# Changing a nanobody against a PIN-domain protein

A phenylalanine stands out on one helix of the target, its aromatic ring about a turn away from an arginine. The target is a predicted PIN-domain nuclease from Thermoflexus hugenholtzii, and the binder is a nanobody. All structures and binding effects described here are computed predictions, not measurements.

Target sequence: MRFLLNMNMPRSLSKHLQDKGYSCRHAGDIGLSHAEDWQIIEEARRQEEIILTHDLDYGRLLAFTRQSSPSIIIFRTRRSQPDQIFQKLIDILPQVEEYLRRGSIIVVEDQIIRIRRLPFDEPRR

Starting nanobody: QVQLQESGGGLVQAGGSLRLSCAGSGRTLSTYDVAWFRQAPGKEREFVSSIKSSNGKKVYRDSVKGRFTIARDNAANAVYLQMNSLKPEDTAVYYCAAQDEEDWTPYWGQGTQVTVSS

A model of the two together, with the target as the first chain:
Amino acid sequence: MRFLLNMNMPRSLSKHLQDKGYSCRHAGDIGLSHAEDWQIIEEARRQEEIILTHDLDYGRLLAFTRQSSPSIIIFRTRRSQPDQIFQKLIDILPQVEEYLRRGSIIVVEDQIIRIRRLPFDEPRR
Amino acid sequence: QVQLQESGGGLVQAGGSLRLSCAGSGRTLSTYDVAWFRQAPGKEREFVSSIKSSNGKKVYRDSVKGRFTIARDNAANAVYLQMNSLKPEDTAVYYCAAQDEEDWTPYWGQGTQVTVSS
């Protein structure tokens, strides 16, 4: 799996993931420190990366695109120290890997994981 | 369910202005986040601008920031996109979409064509 961290994610999380053998980039390390959210989405789709973020607006914006990628993991846990985010991610990956492969928005809370498949379709009349 | 109709597209010279309208019916738009997207021939649909229902926060794509303004008019049950200093690269079909915050499922309009000539 390949990850792209936006600016509100800790850079040390990139190192933790790289040490586990994952490809991981941080927006601040690739010249995207001032990029709009949609630019991050477009970059991740082009590079086939999963976005890691704390920002629910990535999910809402992606829903508008009618695209099946990129997958996004949104962390909404009460504690957000880098080691805690890393451990939570590693713990959930076996459960969500297939959803991430097919295209999903995953919201991670302290005790629940909310999964929404992509793309979002218009409701039928 | 909310139904959306775009209007205000047309042919305009570079440097000109247009005002797009997204009119809601069936439900009030006041409780929906509203966004504009555009799609040029052979390209993927791209985000242009949005306005949140909860706090009125406005977001713009970099390439339109300072030229486009999104505004909500609850009395008219509409959202507008004022487009100034238009460039040929703004040529696209423009769509509005409305999204309930809890559901995230978008409702889309039919689109309105904007063509900017040199």
């Amino acid at each position: 799996m390949r990850f792209l961290l936006n600016m509100n994610m800790p850079r040390s999380l990139s190192k933790h993931l790289q040490d586990k053998g994952y490809s991981c980039r941080h927006a601040g390390d690739i010249g995207l420190s001032h990029a709009e959210d949609w630019q991050i989405i477009e970059e991740a789709r082009r590079q086939e990366e999963i976005i890691l973020t704390h920002d629910l607006d990535y999910g809402r914006l992606l829903a508008f695109t009618r695209q099946s990628s990129p997958s996004i993991i949104i962390f909404r846990t009460r504690r957000s120290q880098p080691d805690q985010i890393f451990q939570k991610l590693i713990d959930i990956l076996p459960q969500v890997e297939e959803y991430l492969r097919r295209g999903s928005i995953i919201v991670v809370e302290d005790q629940i994981i909310r999964i929404r498949r992509l793309p979002f379709d218009e409701p039928r009349r | 369910q909310v139904q959306l109709q775009e209007s205000g597209g047309g042919l305009v010279q570079a440097g000109g202005s247009l005002r797009l309208s997204c009119a809601g019916s069936g439900r009030t738009l006041s409780t929906y986040d509203v966004a504009w997207f555009r799609q040029a021939p052979g390209k993927e649909r791209e985000f242009v601008s949005s306005i949140k229902s909860s706090n009125g926060k406005k977001v713009y794509r970099d390439s339109v920031k300072g030229r486009f303004t999104i505004a909500r008019d609850n009395a008219a049950n509409a959202v507008y996109l004022q487009m100034n200093s238009l460039k040929p690269e703004d040529t696209a079909v423009y769509y509005c979409a409305a999204q309930d915050e809890e559901d995230w499922t978008p409702y889309w309009g039919q689109g309105t064509q904007v063509t900017v000539s040199s």

Numbering is sequential along each chain and follows no antibody scheme. Initially, the binder surrounds target Phe64 with Ala35, Phe37, Ala97, Gln99, Pro106 and Trp108. Each design is made from and compared with the best so far, called the reference.

## Design 1: E101D/W104H/Y107K

Predicted binding is reduced by these CDR3 changes. In the reference, Trp104 lies against target Leu56, Gly59, Arg60, Ile105, Arg116 and Phe120, while Glu101 meets target Arg60 and Tyr107 meets target Pro123. The variant cannot be placed reliably. Histidine may be too small and polar to replace tryptophan, though its effect is not isolated.

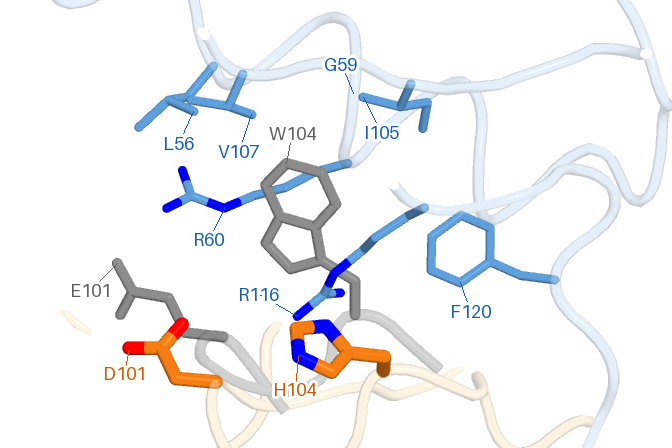
W104H and E101D are overlaid on the reference pose near target Arg60 and Phe120, with old side chains gray, new ones orange and target residues blue. Only one of the repeated predictions is pictured each time, with dashes for its possible hydrogen bonds; a bond that most other predictions lack is treated as absent in the text.

## Design 2: K58T/D103S/T105A/P106A

Predicted binding is improved, and this design becomes the reference. Ala106 keeps proline's contact with target Phe64 but not those with Ala63 and Phe120. Binder position 103 loses a backbone hydrogen bond to target Arg116, position 105 leaves target Pro123, and position 58 has no lasting contact either way. Binder Gln99 gains a hydrogen bond to target Arg60, perhaps because smaller side chains let CDR3 settle differently.

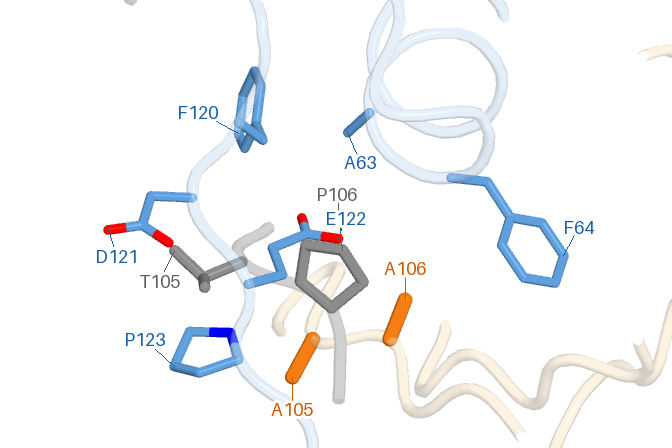
P106A and T105A appear with target Ala63, Phe64, Phe120 and Pro123.

## Design 3: D33G/E101R/Y107F

This combination greatly reduces predicted binding and leaves no dependable pose. Glycine removes the salt bridge from binder Asp33 to target Arg60, and Arg101 would bring a positive charge beside that same arginine. Both plausibly hurt, whereas binder Tyr107 has no stable contact to lose.

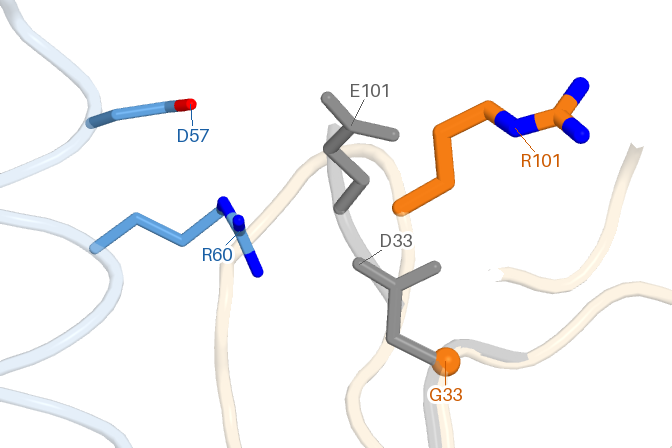
E101R and D33G are superimposed on the reference pose beside target Asp57 and Arg60.

## Design 4: S50I/A97N

Predicted binding is sharply reduced. In the reference, Ala97 rests on target Phe64 and Ser50 grazes target Trp38. The variant's position is uncertain, but both replacements are larger and may crowd these rings.

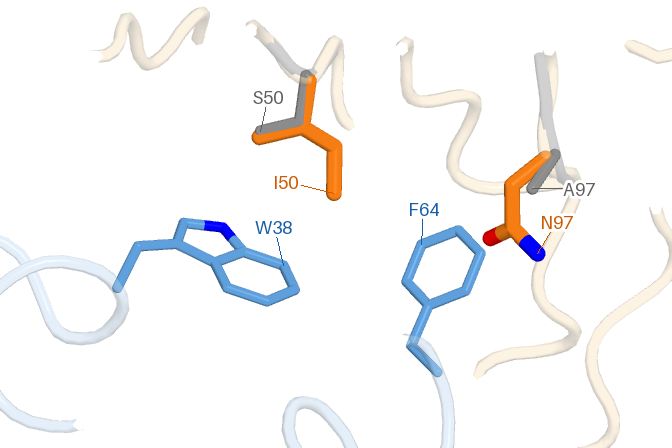
S50I and A97N are laid onto the reference pose with target Trp38 and Phe64.

## Design 5: D33E/V34T

These CDR1 changes greatly improve predicted binding, and both are carried forward. Glu33 keeps the salt bridge to target Arg60 and adds packing against Phe64, probably through the reach of its extra methylene. Binder position 34 makes no steady contact before or after, although threonine could contribute indirectly.

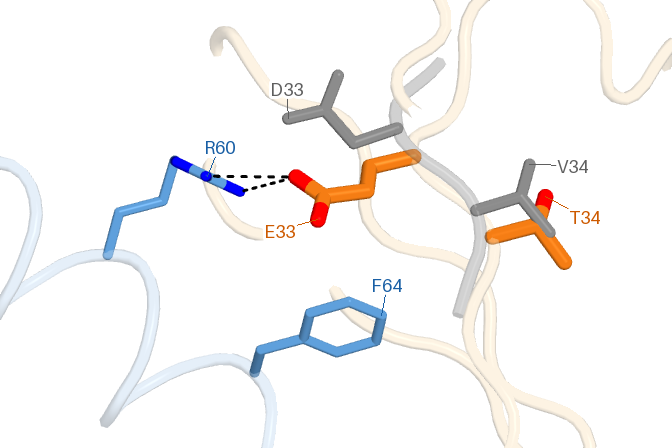
D33E and V34T are shown with target Arg60 and Phe64.

## Design 6: Q99E/Y107V

Against the new reference, predicted binding is greatly reduced. Binder Gln99 hydrogen-bonds to target Arg60, including its backbone, and lies against Phe64, while Tyr107 touches target Pro123. No reliable pose emerges. Glutamate lacks glutamine's hydrogen-bond donor, a loss that may outweigh any attraction to arginine.

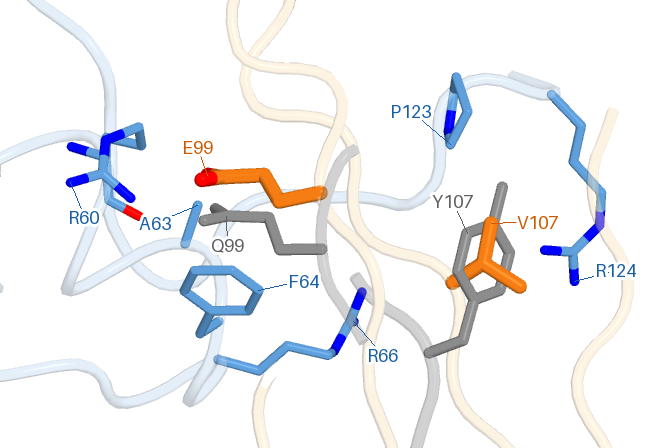
Q99E and Y107V appear near target Arg60, Phe64 and Pro123.

## Design 7: E33D/A106P

Restoring these two starting residues strongly reduces predicted binding, with no trustworthy placement. Aspartate may fall short of target Phe64, and proline may disturb the backbone hydrogen bond that Ala106 now makes to target Arg66. The starting design accommodates both, so this explanation is incomplete.

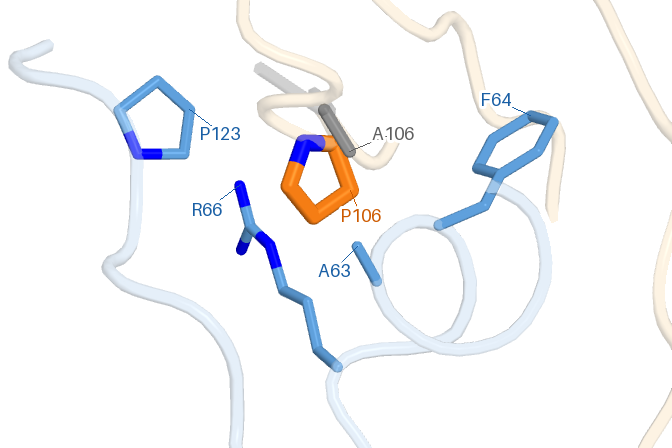
A106P is overlaid on the reference pose near target Phe64 and Arg66.

## Design 8: E33I/Y107F

Predicted binding is greatly reduced. Ile33 only brushes target Arg60 and Phe64, and Phe107 loses tyrosine's contact with target Pro123. Binder Gln99 also loses a hydrogen bond to target Arg60. New packing of binder Trp104 on target Ile105 and Arg116 apparently cannot offset these losses and the missing salt bridge.

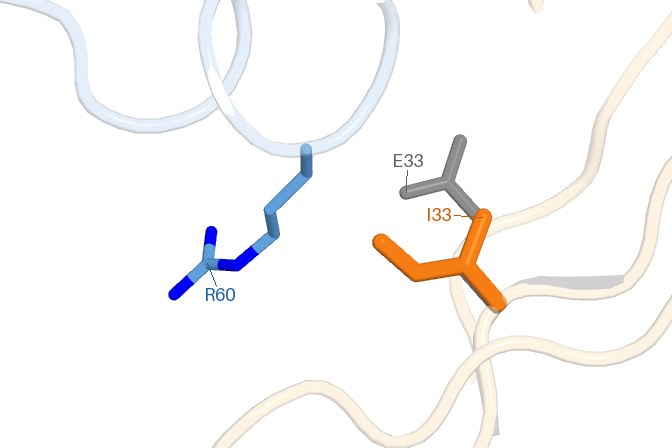
E33I is shown beside target Arg60, with the old binder laid onto the new pose.

## Design 9: T28S/E33D/A105R

The result is a large reduction in predicted binding. Asp33 retains the salt bridge to target Arg60 but loses Phe64, Arg105 trades packing on target Pro123 for a salt bridge to Asp121, and binder position 28 stays out of contact. The added ion pair may be worth less than the lost packing.

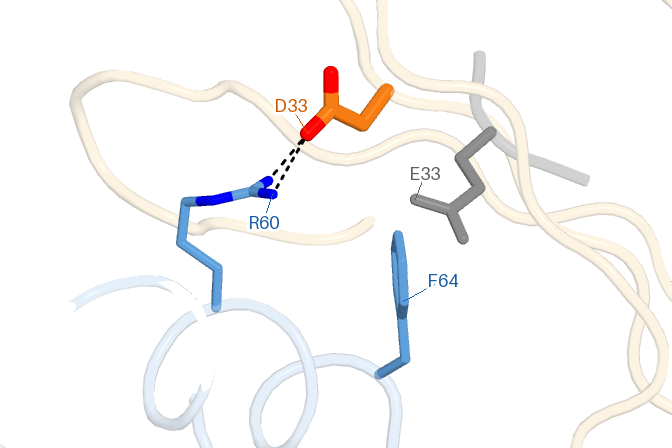
E33D appears with target Arg60 and Phe64.

## Design 10: S50K/V59M/A98Y/Y107H

Predicted binding is sharply reduced, and the pose becomes uncertain. Binder Val59 and Tyr107 normally meet target Glu36 and Pro123, while Ser50 and Ala98 skim target Trp38 and Phe64. The added bulk at positions 50, 59 and 98 could disturb either the interface or the nanobody's fold.

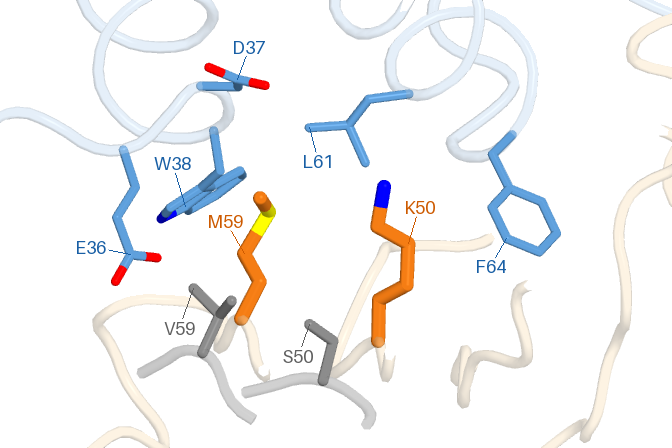
V59M and S50K are drawn with target Glu36, Trp38 and Phe64.

## Design 11: A35T/A97V/E101A

Together these changes greatly reduce predicted binding. Binder Ala35 and Ala97 both sit against target Phe64, whereas Glu101 hardly reaches target Arg60. The variant lacks a convincing pose, possibly because branched side chains fill space that the ring needs.

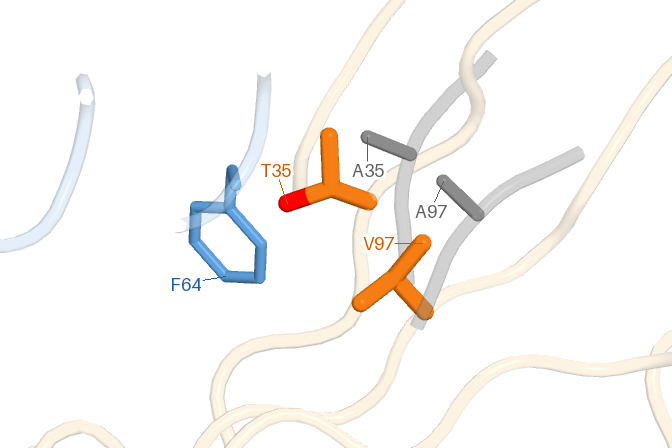
A97V and A35T are shown with target Phe64.

## Design 12: E101R/W104L/A106Y

Predicted binding is strongly reduced, with no reliable arrangement. Leucine would cover less of target Gly59, Arg60, Ala63 and Phe120 than Trp104 does. Tyr106 may crowd target Phe64, and Arg101 may repel target Arg60, but these effects cannot be separated.

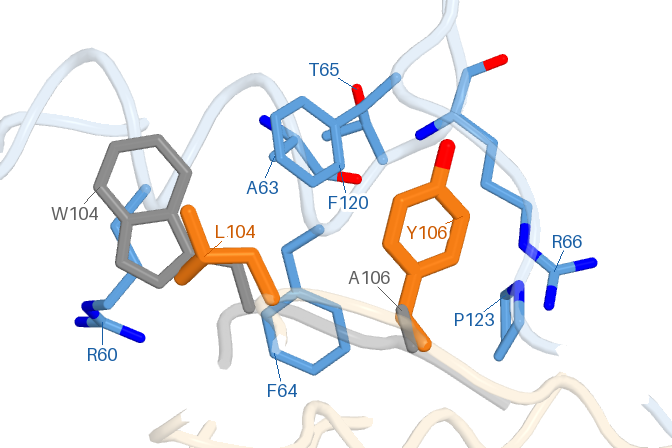
A106Y and W104L are superimposed on the reference pose near target Arg60, Phe64 and Phe120.

## Design 13: E33D/S50T/K52E/Y107I

This set greatly reduces predicted binding. Binder Lys52 lies near target Arg60, so reversing its charge could relieve repulsion. However, the other changes shorten Glu33 and alter side chains near target Trp38 and Pro123. Without a dependable pose, the cause stays unresolved.

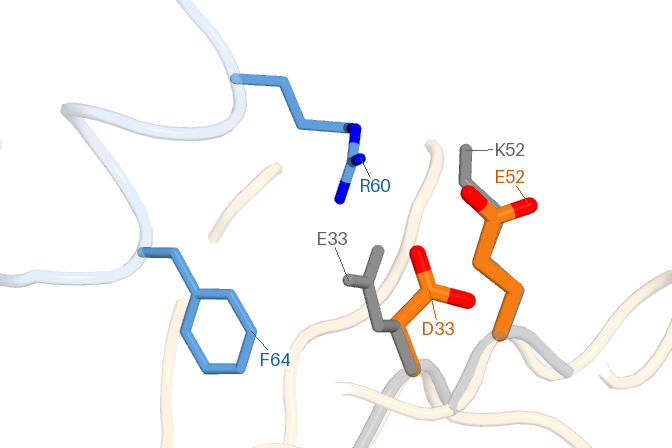
E33D and K52E are laid onto the reference pose beside target Arg60 and Phe64.

## Design 14: Q99N/E101D/A106E

Predicted binding is much reduced, and the variant cannot be positioned with confidence. Asn99 keeps an amide but may be too short for glutamine's hydrogen bonds to target Arg60. Asp101 shortens a marginal contact residue, and Glu106 puts charge where alanine meets target Phe64.

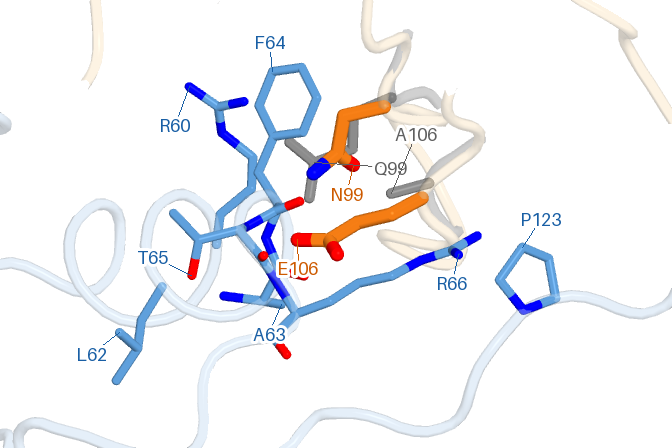
Q99N and A106E appear near target Arg60, Phe64 and Arg66.

## Design 15: T28S/S53R/E102S

Predicted binding is improved, making this design the reference. None of the three binder positions touches the target consistently before or after, so direct contacts do not explain the gain.

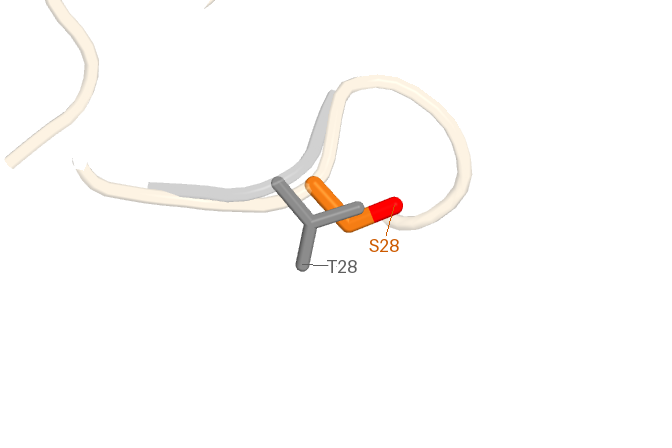
T28S is shown with no target residue near enough to draw.

## Design 16: E33R/A105K

These two changes greatly reduce predicted binding. Arg33 still meets target Phe64 but pairs with Asp57 instead of Arg60, and Lys105 exchanges packing on target Glu122 for a glancing touch on Phe120. Binder Lys52 and Lys57 gain salt bridges, yet framework contacts with target Trp38, Glu42 and Thr65 are lost, suggesting a less favorable seating.

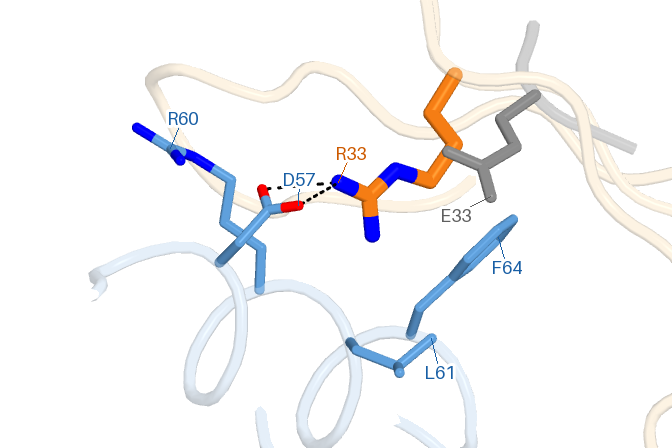
E33R is drawn with target Asp57, Arg60 and Phe64.

## Design 17: S103Y/W104F/Y107R

Predicted binding is sharply reduced, with no credible pose. Binder Ser103 and Tyr107 only graze target Phe120 and Arg66 in the reference, whereas Trp104 spans target Gly59, Arg60, Ala63 and Phe120. Phenylalanine may cover this patch poorly, though the neighboring changes could also be responsible.

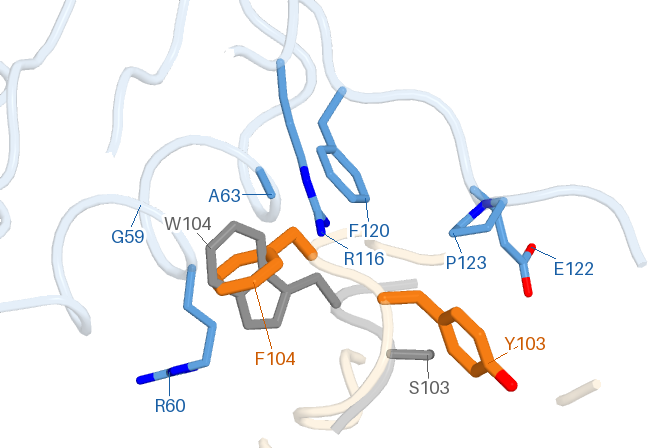
W104F and S103Y are overlaid on the reference pose near target Arg60, Ala63 and Phe120.

## What the target favors

Design 15 is the best overall, with predicted binding greatly improved over the start and a confidently modelled interface. It carries T28S/D33E/V34T/S53R/K58T/E102S/D103S/T105A/P106A.

Final nanobody: QVQLQESGGGLVQAGGSLRLSCAGSGRSLSTYETAWFRQAPGKEREFVSSIKRSNGKTVYRDSVKGRFTIARDNAANAVYLQMNSLKPEDTAVYYCAAQDESSWAAYWGQGTQVTVSS

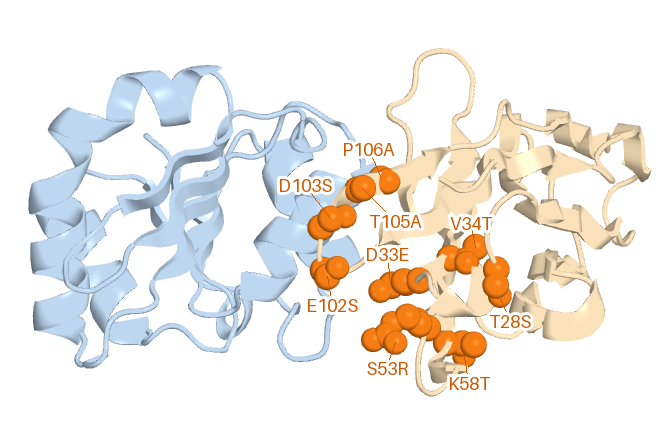
The final complex shows the target in pale blue and the binder in pale orange, with side chains that differ from the start as orange spheres.

The predictions favor a binder organized around target Phe64 and Arg60. Small alanines at binder positions 35, 97 and 106 accommodate the ring. Binder Glu33 and Gln99 reach both target residues, one supplying a long acidic side chain and the other a hydrogen-bonding amide, while Trp104 provides a broad aromatic surface alongside. In the framework, Phe37 and Phe47 meet target Trp38, Arg61 pairs with target Glu42, and Trp108 hydrogen-bonds to the backbone of target Phe64.

The predictions disfavor enlarging those alanines, shrinking Trp104, replacing Gln99, or making position 33 shorter, nonpolar or positive. Designs replacing Glu101 or Tyr107 also fare poorly, despite the modest contacts of these binder residues. Because every design combines changes, each preference remains an inference, but preserving the fit around target Phe64 and Arg60 appears to matter more than adding salt bridges elsewhere.